Designing a nanobody against a Paenibacillus endospore appendage protein

Our target is an endospore appendages core domain-containing protein from Paenibacillus, with this sequence: MPCLCNNRGSFNDDICGTFMITAGNSLTVYAIDTSAPAIPPLPISGSVSVKASGGGHVDVTIRNSVGASIDTFTVPTGSTFTRTYGDIGFVALLNNTSSASGEYGLSLHY

Our starting binder is a nanobody, numbered sequentially along its chain: QVQLVESGGGSVQPGESLRLSCQASGRISDLLAVAWYRQAPGKQRELVARIFDNGKTYYGDSAWGRFTISRDNTRNTVYLQMTSLNVEDTAVYYCNGIGFSPYPGRYDRSYWGRGTQVTVSS

Co-folded model of the target and the binder:
């Protein structure tokens, strides 16, 4: 999954990268800023794509803008999964084995 | 910061059962996942079971069909119910909690308990 990782100043926010995650650790690939008290953020919709290229599988966990867990899915090694959500506030990648590597991409719409 | 404390370990005979508990000092529902790992002498640490914040579970090959992981958010505790234990299950069992960083692109902290010994011998 090639990704043009240009999320600074972009009209449409595409966030992408590679990962290598060891067991018992996670990688946060997206998080809204929750430090501003009093103003709830507007929902940000979009898609999350994860490709598991090497090692073990990758688990993906999605929370919405108010911190509620809305999805968790597993990407087997060799696969690419893409899912679309109406309110994305947080995306993390986790590994259940000794290591996993791959690529991720988010396409976000304000 | 979250601290994790395991309990429920002990010595049992083959075929018996044990229930391990992992109690968190912070809200366990704020972790992305909680897992049980084990390490026998001279072996690498291996995943036994994991439970995610939405309740989905995963089991390692050694635990399949014999162990059950569960979570009680009101008691801030994750349990591992182990049945049909055999001598190969002898190990130190560790509770692992996966936190998160608010800064994307960074690897997040994990929290480890000190472990509880499970010994299965006749």
């Amino acid at each position: 999954m090639p990704c043009l990782c240009n999320n600074r100043g972009s009209f449409n926010d595409d966030i992408c990268g590679t990962f290598m995650i060891t067991a018992g650790n996670s990688l946060t690939v997206y998080a809204i800023d929750t430090s501003a008290p009093a103003i709830p953020p507007l929902p940000i919709s979009g898609s999350v794509s994860v490709k598991a290229s090497g090692g073990g599988h990758v688990d993906v966990t999605i929370r919405n803008s108010v911190g509620a867990s809305i999805d968790t899915f597993t990407v087997p090694t060799g696969s690419t999964f893409t899912r679309t959500y109406g309110d994305i506030g947080f995306v993390a990648l986790l590994n259940n084995t000794s290591s996993a590597s791959g690529e991720y991409g988010l396409s976000l719409h304000y | 910061q979250v601290q994790l404390v395991e309990s429920g370990g002990g010595s049992v005979q083959p075929g018996e059962s044990l229930r391990l508990s992992c109690q968190a000092s912070g809200r366990i529902s704020d972790l992305l996942a909680v897992a049980w790992y084990r390490q026998a002498p001279g072996k690498q640490r291996e995943l036994v079971a994991r439970i995610f914040d939405n309740g989905k579970t995963y089991y390692g090959d050694s635990a399949w069909g014999r162990f059950t992981i569960s979570r009680d958010n009101t008691r801030n505790t994750v349990y591992l119910q182990m049945t049909s234990l055999n001598v190969e299950d002898t190990a130190v069992y560790y509770c692992n909690g996966i936190g998160f960083s608010p800064y994307p692109g960074r690897y997040d902290r994990s929290y480890w308990g000190r472990g509880t010994q499970v010994t299965v011998s006749s």

Every structure and outcome here is computed, so a prediction, not an experiment, decides each verdict.

Let's begin in CDR3. If Tyr107Gly is applied to the binder, predicted binding goes down. The tyrosine lies against the target's Met20, Ile21 and Leu27 and hydrogen bonds to the backbone of Met20. Glycine has no side chain to cover that hydrophobic patch, a plausible cause, though the mutant's placement is too uncertain to inspect. The starting design remains our reference, the best so far.

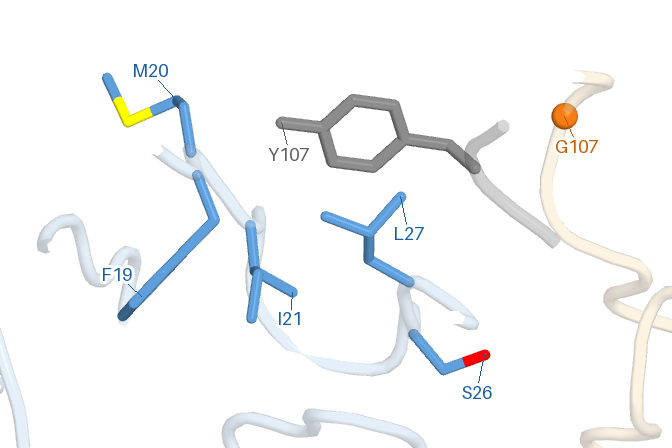
Tyr107Gly near the target's Met20, Ile21 and Leu27, with the old side chain gray, the new one orange and target residues blue. Throughout, dashed lines are the polar contacts of just the one model drawn; the text goes by what most predictions agree on, which may be fewer bonds.

Applied in CDR2, Lys56Val is predicted to be neutral for binding. The lysine only grazes the target's Thr72, while valine packs against it. That extra contact apparently counts for little, and we keep the lysine.

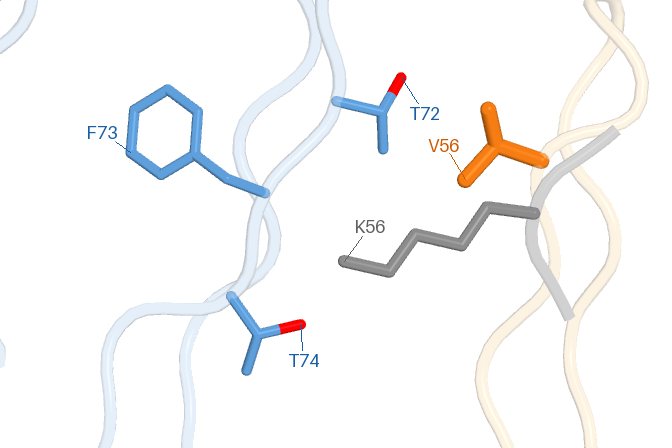
Lys56Val beside the target's Thr72, Phe73 and Thr74.

Next comes Lys56His, and predicted affinity is maintained. Histidine also settles against the target's Thr72. With three quite different side chains faring alike, this position looks tolerant. The reference is unchanged.

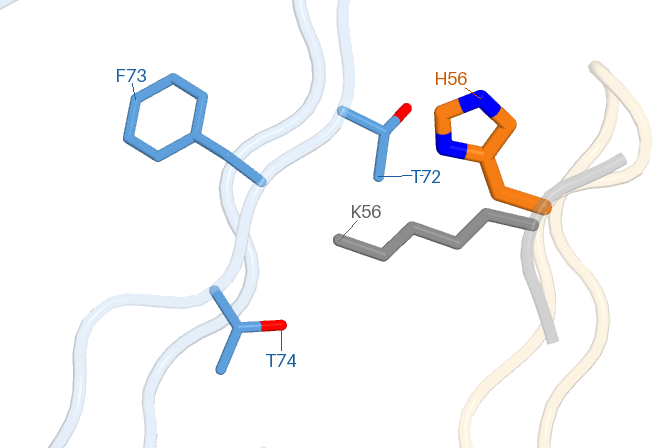
Lys56His beside the target's Thr72, Phe73 and Thr74.

With Ser29Asn/Pro102Asp/Tyr103Arg, the binder is predicted to grip the target far better. In CDR1, position 29 skims the target's Arg63 before and after. In CDR3, Asp102 brushes the target's Ala31, as proline did, and now Thr34 too, while Arg103 just reaches Thr28, where tyrosine had no steady partner. Elsewhere, the binder's Arg50 and Phe52 gain packing on the target's Leu94, and a few other contacts disappear. Such light touches at the mutated sites don't explain the large gain, and we can't credit any one mutation. All three enter the new reference.

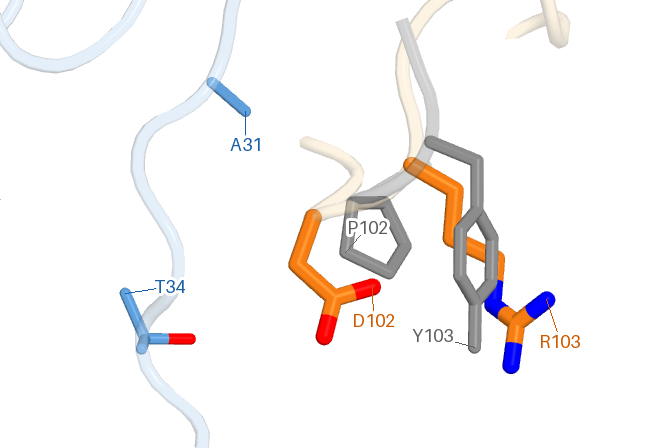
Pro102Asp/Tyr103Arg with the target's Ala31 and Thr34.

Should the binder carry Phe52Leu/Tyr58His/Asp102His, its predicted affinity falls sharply. In CDR2, Phe52 rests on the target's Asp59, Thr72 and Leu94, which leucine hardly reaches. Nearby, Tyr58 lies against the target's His57, Asn96 and Thr97, and histidine keeps only Asn96. His102 does find the target's Phe90. Shrinking two aromatic side chains may be the cost, but the three effects can't be separated, and we keep none of the mutations.

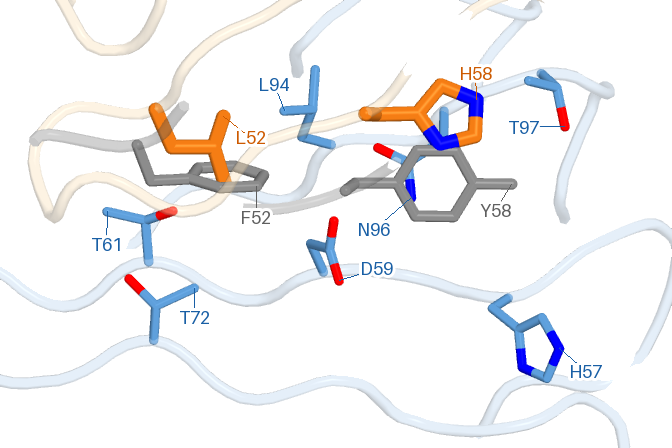
Phe52Leu/Tyr58His with the target's His57, Asp59, Thr72, Leu94, Asn96 and Thr97.

If Asp108Ser is applied in CDR3, predicted binding stays flat. The aspartate's hydrogen bonds to the target's Ser26 and Thr28 go, as does its packing, but the backbone-to-backbone bond with Ser26 survives. That suggests the main chain matters more here than the side chain. Asp108 stays.

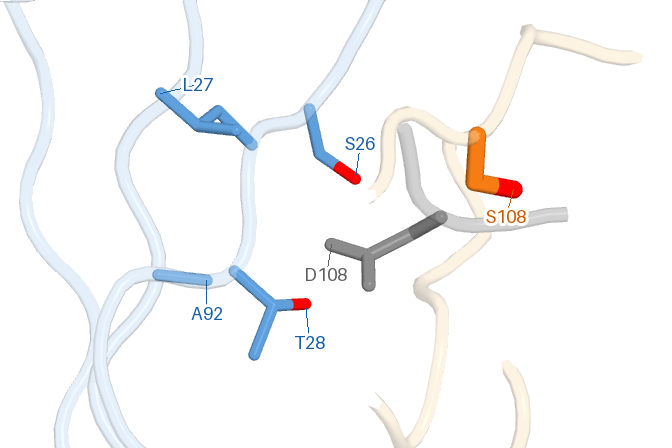
Asp108Ser with the target's Ser26, Leu27 and Thr28.

Applied to the reference, Tyr58Phe is predicted to be strongly detrimental. Only a hydroxyl is removed, yet the ring gives up its packing on the target's His57, Asn96 and Thr97 and makes just glancing contact with Asp59, Thr74 and Asn96. Perhaps the hydroxyl helps seat the ring among these polar residues. We keep the tyrosine.

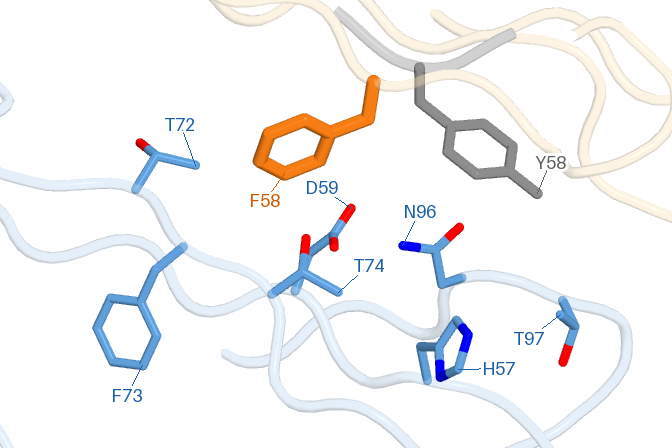
Tyr58Phe among the target's His57, Asp59, Thr74, Asn96 and Thr97.

Now take Leu31Asn/Phe52Arg/Asp53Gly, for which predicted affinity worsens greatly. In the reference, the backbone of CDR1's Leu31 bonds to the target's Arg63, Phe52 supplies its packing, and CDR2's Asp53 forms a salt bridge with Arg63 and a hydrogen bond to Ser69. The mutant cannot be placed reliably, so we can neither read its contacts nor assign blame. We set it aside.

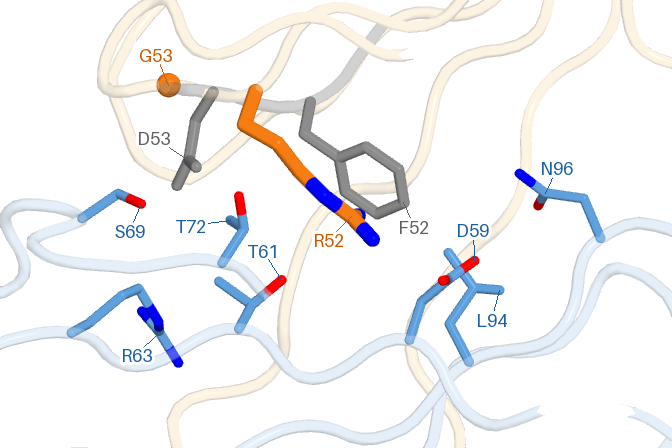
Phe52Arg/Asp53Gly with the target's Asp59, Arg63, Ser69, Thr72 and Leu94.

With Asn54Ser in CDR2, the binder is predicted to grip better. Serine preserves the asparagine's hydrogen bond to the target's Thr72, and its backbone adds one to Ser69. The shorter polar side chain may let the loop sit closer. This mutant becomes the reference.

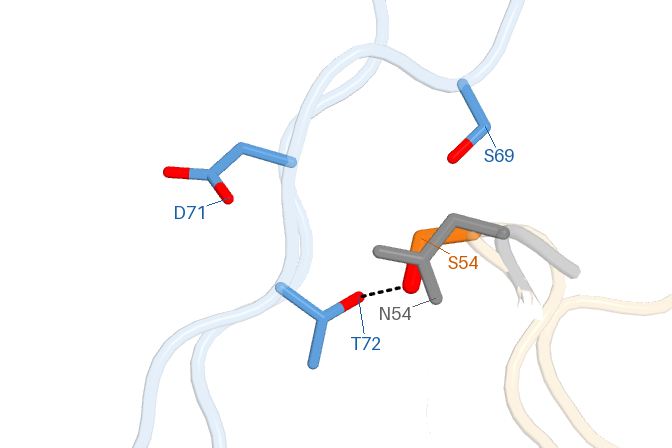
Asn54Ser with the target's Ser69, Asp71 and Thr72.

Should the binder carry Phe52Gln, its predicted affinity falls. Glutamine trades the ring's packing on the target's Asp59, Thr72 and Leu94 for hydrogen bonds to Asp59 and Thr61, and the binder's Ser54 loses its backbone bond to Ser69. Polar bonds seem a poor substitute for a broad, flat surface here, so Phe52 stays.

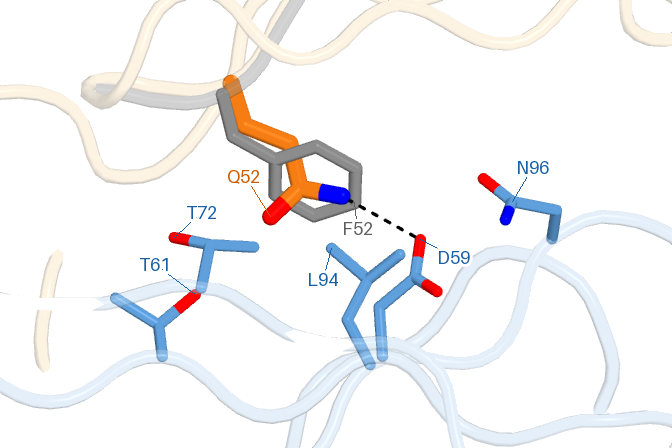
Phe52Gln with the target's Asp59, Thr61, Thr72 and Leu94.

If Asn29Arg is applied, predicted binding stays about level. In the present reference, position 29 bonds to the target's Arg63 through its backbone, and arginine does the same. That bond needs no particular side chain, which would explain the indifference. We keep Asn29.

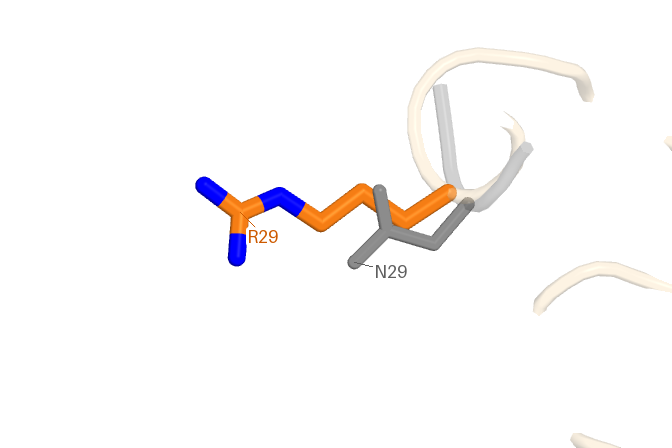
Asn29Arg, with no target residue close enough to be drawn.

Applied in CDR3, Ser101Arg is predicted to be very detrimental. The small serine sits lightly by the target's Thr28 and Ala31, whereas arginine leaves them and grazes Phe90. Contacts shift elsewhere too, with the binder's Tyr107 losing a hydrogen bond to the backbone of the target's Thr22. A long, charged side chain may unsettle the loop. The reference stands.

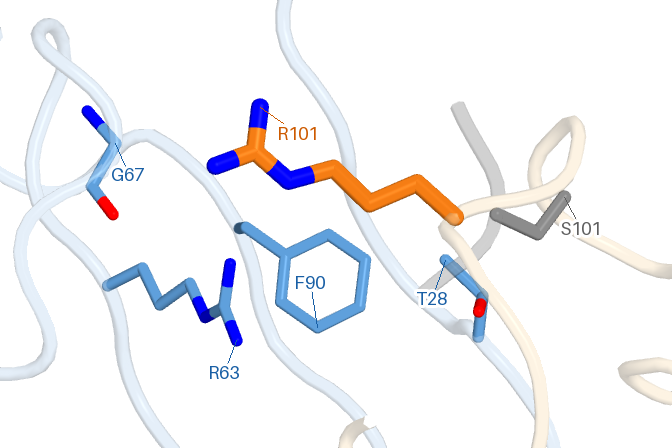
Ser101Arg with the target's Thr28, Arg63 and Phe90.

We turn to Leu31Glu, and predicted affinity worsens markedly. Its backbone bond to the target's Arg63 persists, but glutamate forms no salt bridge there, and the binder's Asn29 and Asp53 each lose a contact with that arginine. Leucine may support the shape of CDR1, though the contacts alone don't account for so large a drop. Leu31 stays.

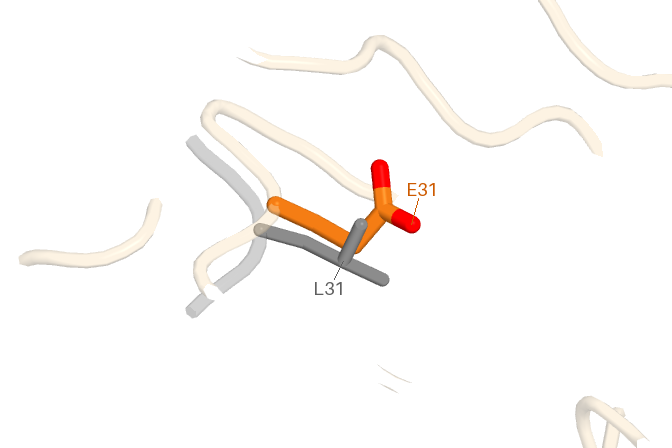
Leu31Glu, with no target residue near enough to be shown.

With Asp53Gly alone, the binder is predicted to grip about the same. Glycine surrenders the salt bridge to the target's Arg63 and the hydrogen bond to Ser69, which it now merely brushes. Exposed charge pairs often yield little once the cost of shedding water is paid, and that may apply here. It also suggests that the earlier triple mutant suffered mainly from its other mutations. We retain Asp53.

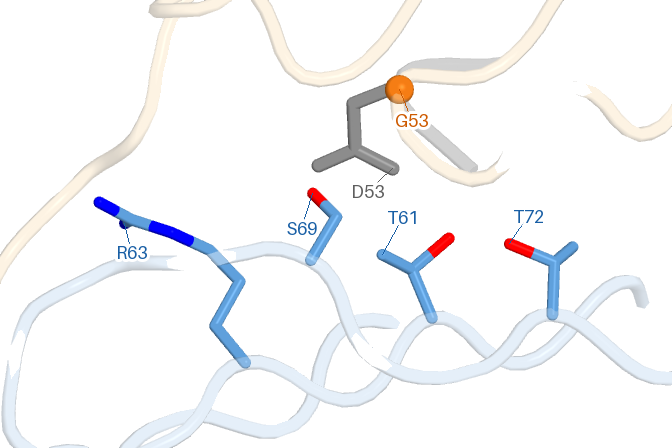
Asp53Gly with the target's Thr61, Arg63, Ser69 and Thr72.

Should the binder carry Phe52Thr, its predicted affinity falls steeply. Threonine scarcely reaches the target's Leu94 and loses Asp59 and Thr72 altogether, while the binder's Arg50 also comes off Leu94. As with glutamine, the likely problem is the missing ring. Phe52 remains.

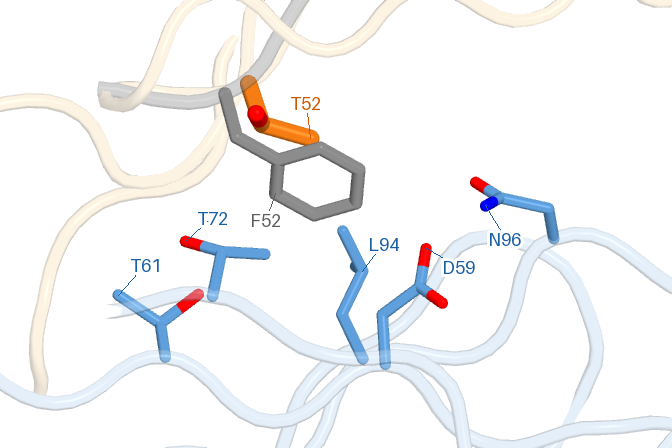
Phe52Thr with the target's Asp59, Thr72 and Leu94.

If Ala33Glu is applied in CDR1, predicted binding goes up. Alanine has no steady contact, but glutamate reaches the target's Asn96, packing against it and forming a hydrogen bond. The binder's framework residue Tyr37 gains the same two interactions, while its Leu47 lets go of the target's Asn96 and Thr97. Glu33 does lie near the target's Asp59, a like charge, but the new bonds seem to outweigh that repulsion. This mutant is our new reference.

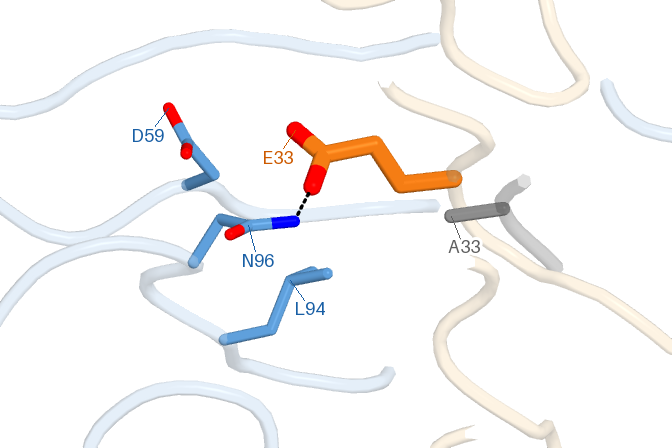
Ala33Glu with the target's Asp59, Leu94 and Asn96.

Applied to this reference, Asn29Leu is predicted to be neutral. Leucine keeps the backbone bond to the target's Arg63, just as arginine did, so the side chain again seems to matter little. Asn29 stays.

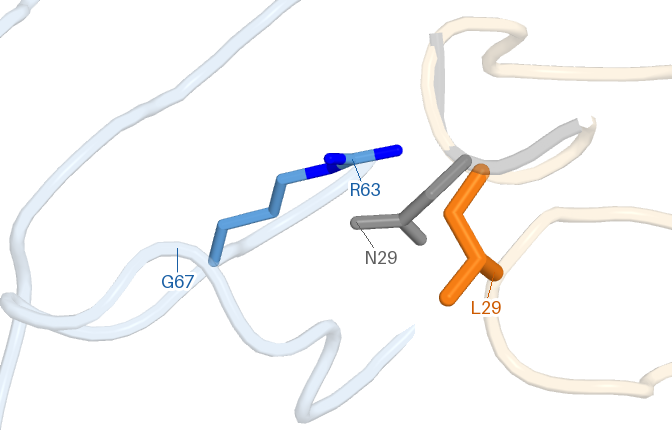
Asn29Leu near the target's Arg63 and Gly67.

Our best design, then, carries Ser29Asn/Ala33Glu/Asn54Ser/Pro102Asp/Tyr103Arg. It has a confidently modelled interface and is predicted to bind far better than the starting nanobody. Here is its sequence: QVQLVESGGGSVQPGESLRLSCQASGRINDLLEVAWYRQAPGKQRELVARIFDSGKTYYGDSAWGRFTISRDNTRNTVYLQMTSLNVEDTAVYYCNGIGFSDRPGRYDRSYWGRGTQVTVSS

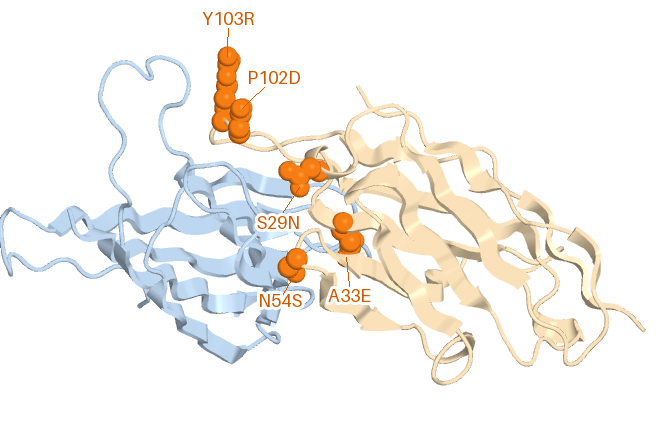
The final complex, with the target pale blue, the binder pale orange and the side chains that differ from the start as orange spheres.

So what does this target want? The predictions favor aromatic side chains in CDR2: phenylalanine at binder position 52, covering the target's Asp59, Thr61, Thr72 and Leu94, and tyrosine at 58, whose side chain lies by the target's Thr74 and is the likely source of a final hydrogen bond there. They favor a small, polar serine at 54 for the target's Ser69 and Thr72, and glutamate at 33 to reach its Asn96. The binder's Arg50 ends up in a salt bridge with the target's Asp59, which may ease the nearby repulsion.

In the final model, CDR3 makes backbone bonds to the target's Ser26 and Thr28, and the binder's Ile98 and Phe100 cover the target's Leu94 and Phe90, though neither was varied. The predictions favor keeping Ser101 and Leu31, along with Asp102 and Arg103, which arrived together. They also prefer tyrosine to glycine at 107, although its early contacts are not evident in the final complex.

Binder positions 29, 53, 56 and 108 tolerate the substitutions tried. What the predictions disfavor is losing the ring at 52 or the hydroxyl at 58, placing arginine at 101, or putting glutamate at 31.